The target is a DUF1707 domain-containing protein from Candidatus Nealsonbacteria, or possibly one domain of it.

Target sequence (residues cited without a prefix): MSNLSDAELRQRIKQLEAQGKTGVTDPELDALNRAQTDRLSDEEILSLIKSRPSQGKPIGKLAAAARARNLSF

Starting antibody Fv (heavy chain H: and light chain L:, each numbered sequentially): VH: EVKLVESGPELKKPGETVKISCKASGFVFTSQEMNWVKQAPGKGLKWMGWIYIGTGKPTYADDFKGRFAFSLETSASTAYLQINNLKNEDTATYFCARDDPEYDGLLYWGQGTTLTVSS VL: DIVMTQAPATLSVTPGDRVSLSCRASQSVSTLLYWYQQKSHESPRLLLKYISLPESGIPSRFSGSGSGSDFTLTINSVEPEDVGMYYCQNQQSIPWTFGGGTKLEIK

The two are predicted to dock like this:
């Protein structure tokens, strides 16, 4: 997981999602989602949590990462 | 199929201890939070807190600091709510619930465990 | 803690009515406000996320609006199966407080 480039990570996530898999049921996709959010700074996470919901975009993975880091948002 | 199945109804006396289970199936159990929600008879929903499944770290709402403990048995995909030194006011239905991993919001709910505490 | 206040406590209506359920937060809740329905003897059901975004399978008669600290759940044409309790919930900050609920009933 930590060995993948950002592009490789996105590609593998897209590949699994195209198979109809989700992070709820697929352990690899769950681990990839966590690896993706682990690369974000605290400030990036908080900024995305603030901006994405008004666009109808999901923040569940970001919110989970923020909670794991004890960030208020 | 994603499911949360809670243990059966409990009848207890004041001062006793209860441990309610919530078994997850169809979930990747090692990610996100398991939430606990109390609903006293005829009353509304009250968020008790959560346990982060990745670390086992609990967070409690203020009213539930003390006699309440969240725990996990990850090998069994099961979360637990333990209530010590039971009081009459603990009479309620207790739900486990998980967020939608995409949008948050409590999307997945157990069927509820009814606890009756009476002398 | 953000206190969520719902009004009215009970709303008695006729099928076909347009109804609005109020949810007021004691502090600003940006966008992480959720609505739930709970029918008698059932677990709660997620209706709306992010103030106004319906969950999959929710009938189009349910809509949400509001911003800041004042939010509304609207049922455009009430159906008999809509009887139950409705709760708003703050997920903007911990604790994730619920409102006291609004009971929807048919006259």

Every structure and binding outcome here is a computed prediction, not a laboratory measurement.

Q: Is the H:D104N/L:L32M mutant better, worse, or the same as the starting design for binding the target?

A: About the same, by prediction. H:Asn104 in CDR-H3 only grazes Ile59, Gly60, Ala63 and Arg67, while L:Met32 in CDR-L1 rests against Ile59. The starting design, which has no reliable pose for comparison, remains the parent, the design on which the next mutant is built.

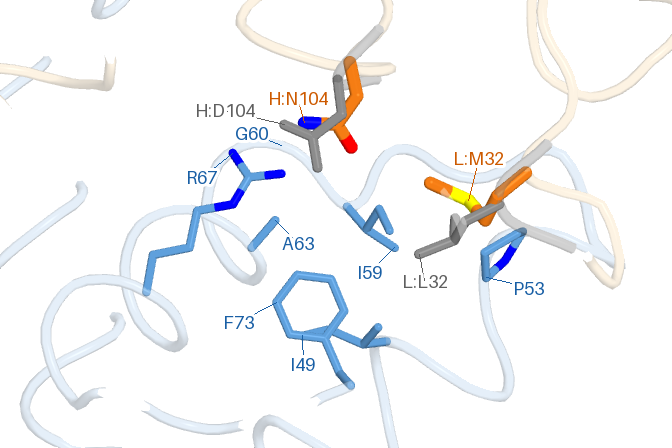
H:D104N/L:L32M near target Ile59, Gly60, Ala63 and Arg67, with old side chains gray, new ones orange and target residues blue. Throughout, dashed lines are the polar contacts of just the one model drawn; a bond that most other predictions lack is treated as absent in the text.

Q: Say we engineer H:E102D/L:T31R/L:Y50F into the binder. Gain, loss, or no real change?

A: A predicted loss. The substitutions shorten an acid in CDR-H3, add a positive charge to CDR-L1 and remove a hydroxyl from CDR-L2. Neither mutant nor parent is placed confidently on the target, so contacts cannot explain the result.

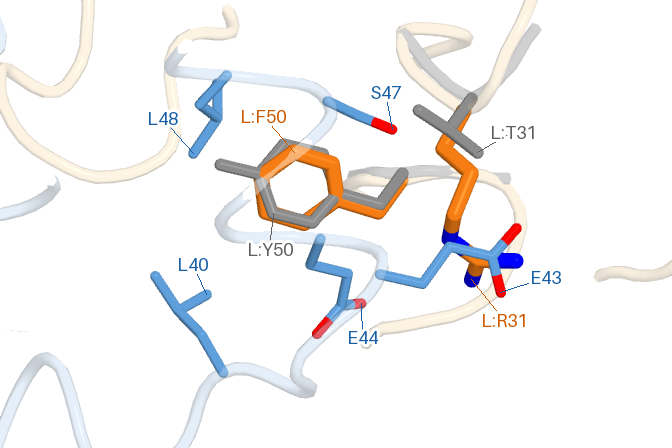
L:T31R/L:Y50F near target Leu40, Glu43, Glu44, Ser47 and Leu48, with the old binder overlaid on the new pose.

Q: Does H:Y108W/L:L32F/L:Y50G weaken or strengthen binding?

A: It weakens predicted binding. CDR-H3 and CDR-L1 gain aromatic bulk while CDR-L2 loses an entire side chain. The pose is still uncertain, and no single substitution can be blamed.

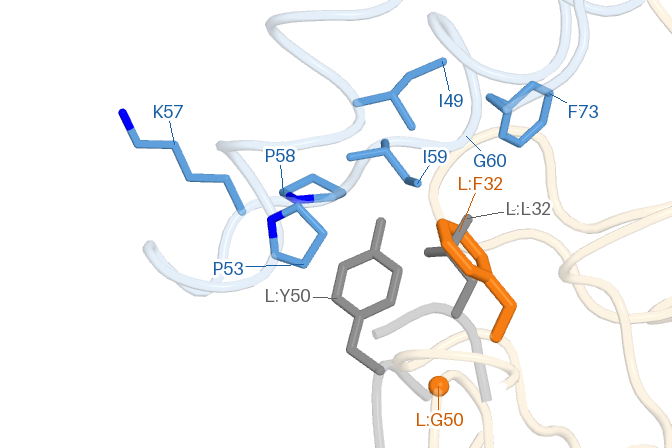
L:L32F/L:Y50G near target Pro53, Lys57, Pro58, Ile59 and Phe73.

Q: What happens to binding if we go with H:D99N?

A: It is predicted to improve, and this mutant becomes the parent. Swapping an acid for a similarly sized amide removes a negative charge from CDR-H3. A pose can now be described, but H:Asn99 merely brushes Arg67, so direct contact does little to explain the gain.

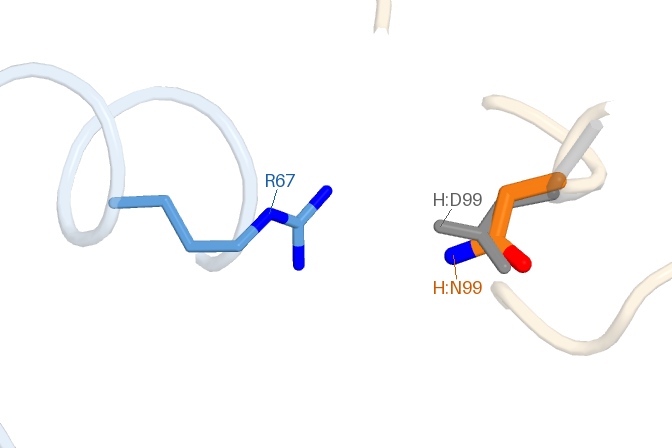
H:D99N beside target Arg67.

Q: Were the binder to carry H:Y103W, how would it fare relative to the parent?

A: Better, by prediction, and the substitution is kept. In CDR-H3, H:Tyr103 lies against Pro58, whereas H:Trp103 covers both Lys57 and Pro58. The larger ring plausibly buries more of this target loop, offsetting the loss of a backbone hydrogen bond between H:Glu102 and Ile59.

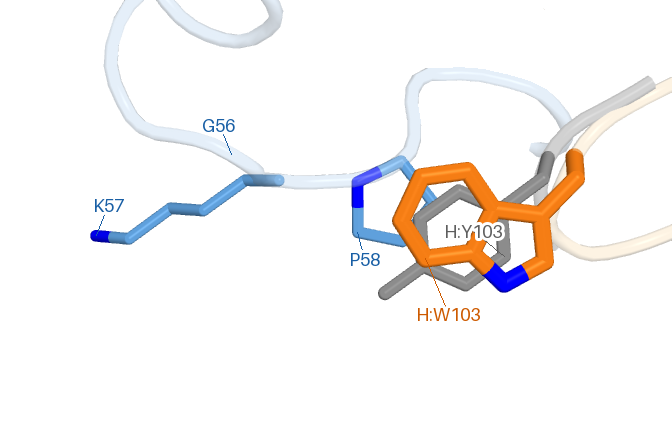
H:Y103W beside target Gly56, Lys57 and Pro58.

Q: Does H:G26L/H:D104E/L:T31V strengthen the binder's hold on the target?

A: No, predicted binding stays roughly where it is, and the parent stands. H:Leu26 in CDR-H1 skims Val24 and Thr25 just as glycine does. H:Glu104 preserves the aspartate's salt bridge to Arg67 and adds contact with Gly60, while L:Val31 meets Pro53 like the threonine it replaces. Elsewhere, packing is gained at Gly56, Arg67 and Ala68 and lost at Phe73.

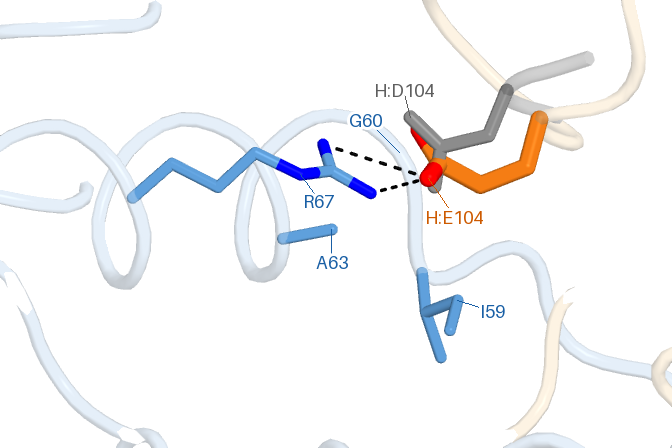
H:D104E near target Ile59, Gly60, Ala63 and Arg67.

Q: Is H:Q32K/H:W103Y/H:D104T better, worse, or the same as the parent?

A: Far worse, by prediction. H:Lys32 in CDR-H1 forms a new salt bridge to Asp30, but H:Tyr103 gives up Lys57, and H:Thr104 trades the Arg67 salt bridge for contact with Ile59. Lys61 also loses its backbone hydrogen bond with H:Pro101 and its salt bridge with H:Glu102. This disruption of CDR-H3 seems to outweigh the contacts gained, though no substitution is isolated.

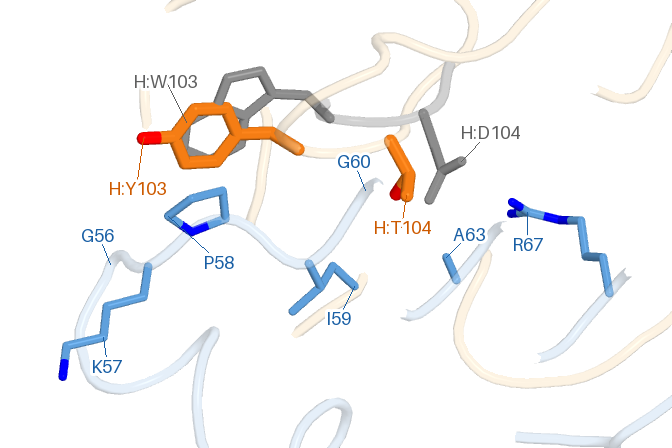
H:W103Y/H:D104T near target Lys57, Pro58, Ile59 and Arg67.

Q: Say we introduce H:W103F/H:Y108S/L:W96Y. Gain, loss, or no real change?

A: A large predicted loss. H:Phe103 still reaches Lys57 and Pro58, and L:Tyr96 in CDR-L3 hydrogen-bonds to Arg67 in place of the tryptophan's packing. However, small H:Ser108 loses the tyrosine's contact with Val24, and H:Val2 and H:Val28 stop packing there too. Uncovering this hydrophobic residue is a plausible cause, although the other substitutions may contribute.

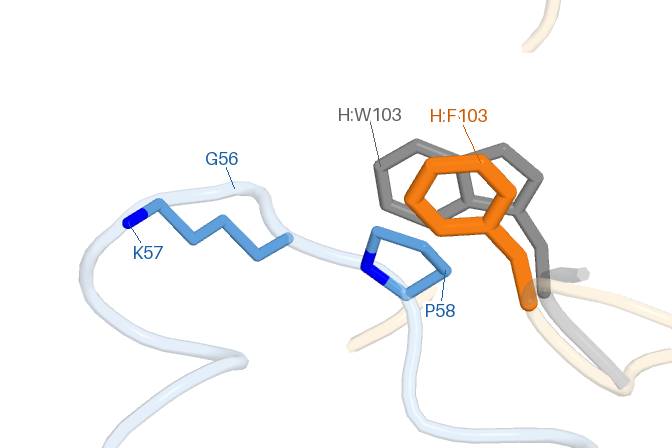
H:W103F beside target Gly56, Lys57 and Pro58.

Q: Does H:F27I weaken or strengthen binding?

A: Neither; predicted binding is steady, and the parent stays. Phenylalanine and isoleucine both sit against Val24, suggesting that this CDR-H1 position does not need a ring. H:Val2 loses contact with Val24, and H:Ser31 its hydrogen bond to Asp30, at no evident cost.

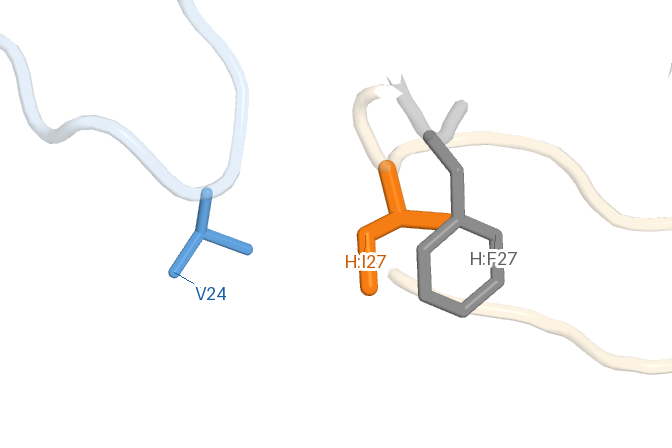
H:F27I beside target Val24.

Q: What happens if we go with H:E33D/H:W103Y?

A: Predicted binding gets weaker. The shorter H:Asp33 in CDR-H1 keeps the salt bridge to Arg67, while H:Tyr103 retains Pro58 but loses Lys57. Among other shifts, the backbone bond between H:Glu102 and Ile59 returns. This mirrors the earlier single substitution, so losing the tryptophan is the likelier cause.

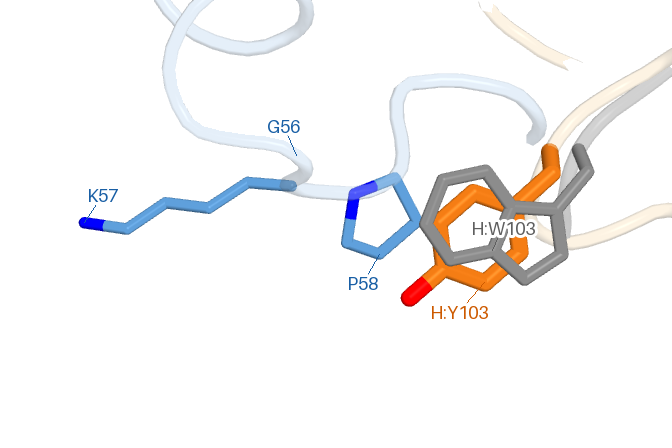
H:W103Y beside target Gly56, Lys57 and Pro58.

Q: Were the binder to carry H:N99R/H:Y108F/L:Y50L, how would it fare?

A: It is expected to fare worse than the parent. H:Arg99 reaches Ala64 but brings a positive charge close to Arg67, which may repel it. H:Phe108 maintains contact with Val24. L:Leu50 only grazes Lys57, giving up the tyrosine's packing against Pro58 and its hydrogen bond to the Ile59 backbone. These effects cannot be separated here.

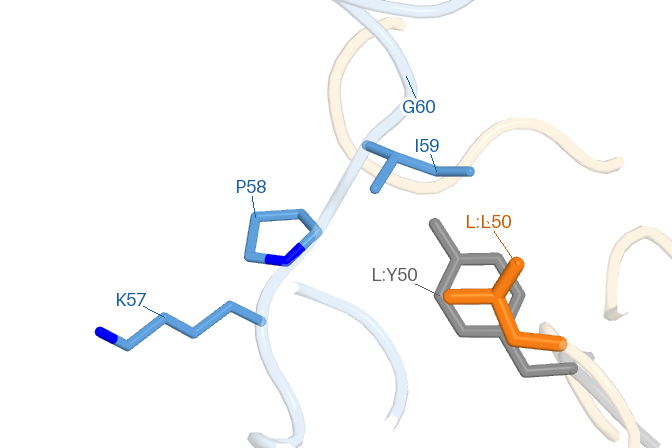
L:Y50L near target Lys57, Pro58, Ile59 and Gly60.

Q: Does H:F27I/H:Y52N strengthen the binder's hold?

A: Yes, predicted binding strengthens, and both substitutions are carried forward. H:Ile27 keeps the Val24 contact. In CDR-H2, H:Tyr52 scarcely reaches Ala68, and H:Asn52 makes no lasting contact. Elsewhere, H:Gln32 settles against Ala64 and H:Val2 leaves Val24. Since H:F27I alone is neutral, H:Y52N probably supplies the gain, alone or in combination, and perhaps indirectly.

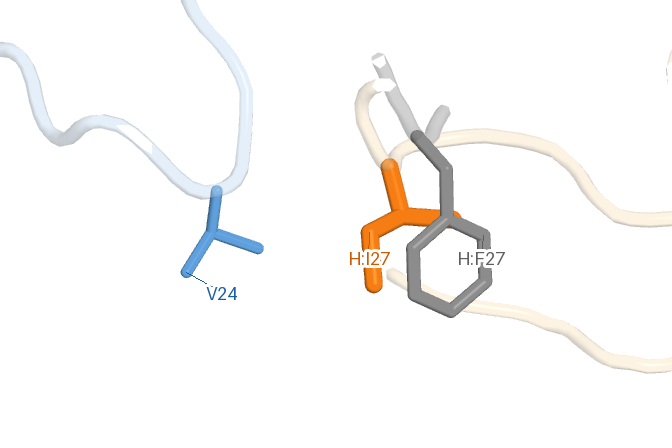
H:F27I, from the double mutant, beside target Val24.

Q: Is L:Y50N better, worse, or the same as the parent?

A: About the same in the prediction, so the parent is retained. L:Asn50 gives up the tyrosine's packing against Pro58 and Ile59 and its hydrogen bond to the Ile59 backbone, and L:Thr31 leaves Pro53. Convincing as those contacts look, they appear dispensable in this parent.

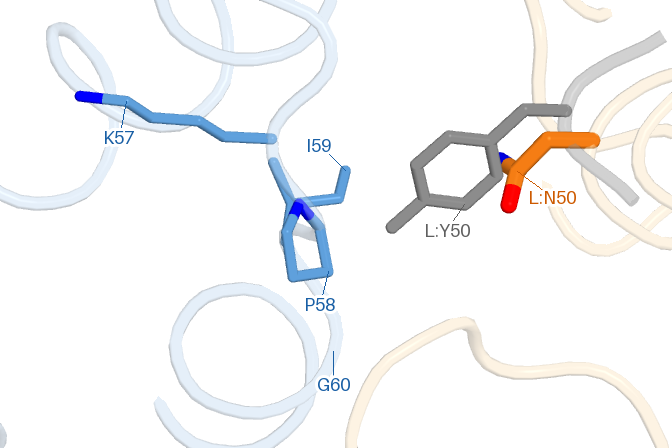
L:Y50N near target Lys57, Pro58, Ile59 and Gly60.

Q: Say we engineer in H:P101Q/L:L32R/L:Y50V. Gain, loss, or no real change?

A: A predicted gain, and all three are kept. H:Gln101 in CDR-H3 preserves the proline's Val24 contact and backbone bond with Lys61, adding a hydrogen bond to the Gly23 backbone and packing against Gly23 and Lys61. L:Arg32 keeps Phe73 but loses Ile59 and approaches the like-charged Arg67, while L:Val50 lets go of the target. The glutamine's reach and polar amide offer the readiest explanation, but it is never tested alone.

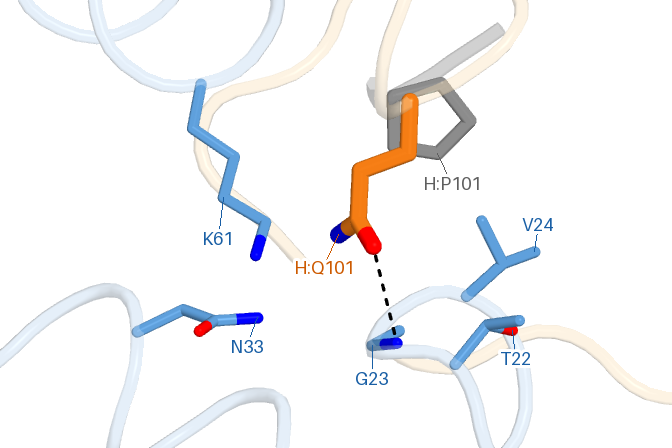
H:P101Q near target Thr22, Gly23, Val24, Asn33 and Lys61.

Q: Does L:I94T weaken or strengthen binding?

A: Neither; modelled binding holds steady, and the substitution is not kept. At this CDR-L3 position neither side chain engages the target consistently, which probably explains why the added polarity matters little.

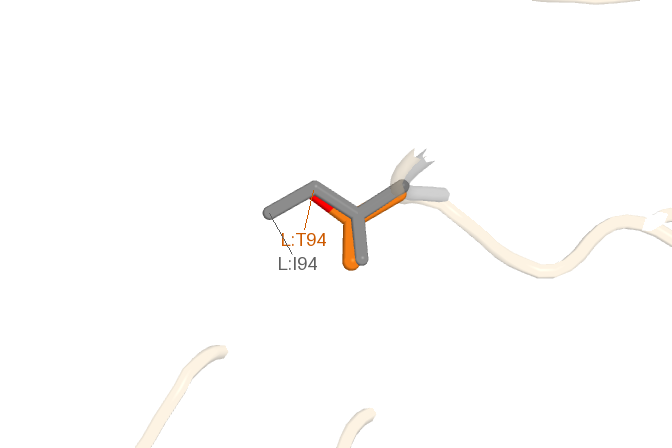
L:I94T, with no target residue near enough to be drawn.

Q: Which design is best overall?

A: The one carrying H:F27I/H:Y52N/H:D99N/H:P101Q/H:Y103W/L:L32R/L:Y50V. It is predicted to bind far better than the starting design, with moderate confidence in its interface.

Its sequence is: VH: EVKLVESGPELKKPGETVKISCKASGIVFTSQEMNWVKQAPGKGLKWMGWINIGTGKPTYADDFKGRFAFSLETSASTAYLQINNLKNEDTATYFCARNDQEWDGLLYWGQGTTLTVSS VL: DIVMTQAPATLSVTPGDRVSLSCRASQSVSTRLYWYQQKSHESPRLLLKVISLPESGIPSRFSGSGSGSDFTLTINSVEPEDVGMYYCQNQQSIPWTFGGGTKLEIK

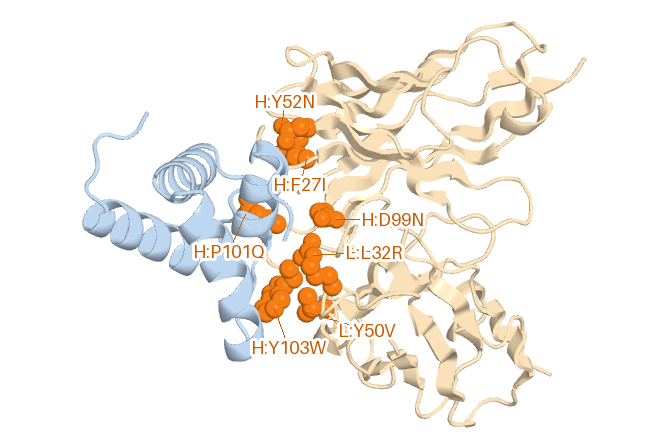
The final complex, with the target pale blue, the binder pale orange and side chains that differ from the start as orange spheres.

Q: What does this target want from a binder?

A: The predictions favor an interface led by the heavy chain. Target Val24 suits hydrophobic cover from H:Ile27, H:Val28 and an aromatic at H:108, with H:Val28 adding a backbone hydrogen bond. Lys57 and Pro58 suit a broad ring at H:103, where tryptophan outperforms tyrosine. The long, polar H:Gln101 links Gly23 and Lys61, while acidic H:Glu102 pairs with Lys61 and bonds to the Gly60 backbone. Arg67 takes an acid at H:33 and aromatic packing from H:Trp50 and L:Trp96, and Phe73 meets L:Arg32 and L:Gln92.

The predictions also favor neutral asparagine at H:99 and probably H:52, despite little direct contact, while L:Tyr50 and L:Ile94 appear replaceable in the later designs. On the less certain evidence of combined substitutions, they argue against shrinking H:108 to serine, placing arginine at H:99, or removing the H:104 acid once it pairs with Arg67.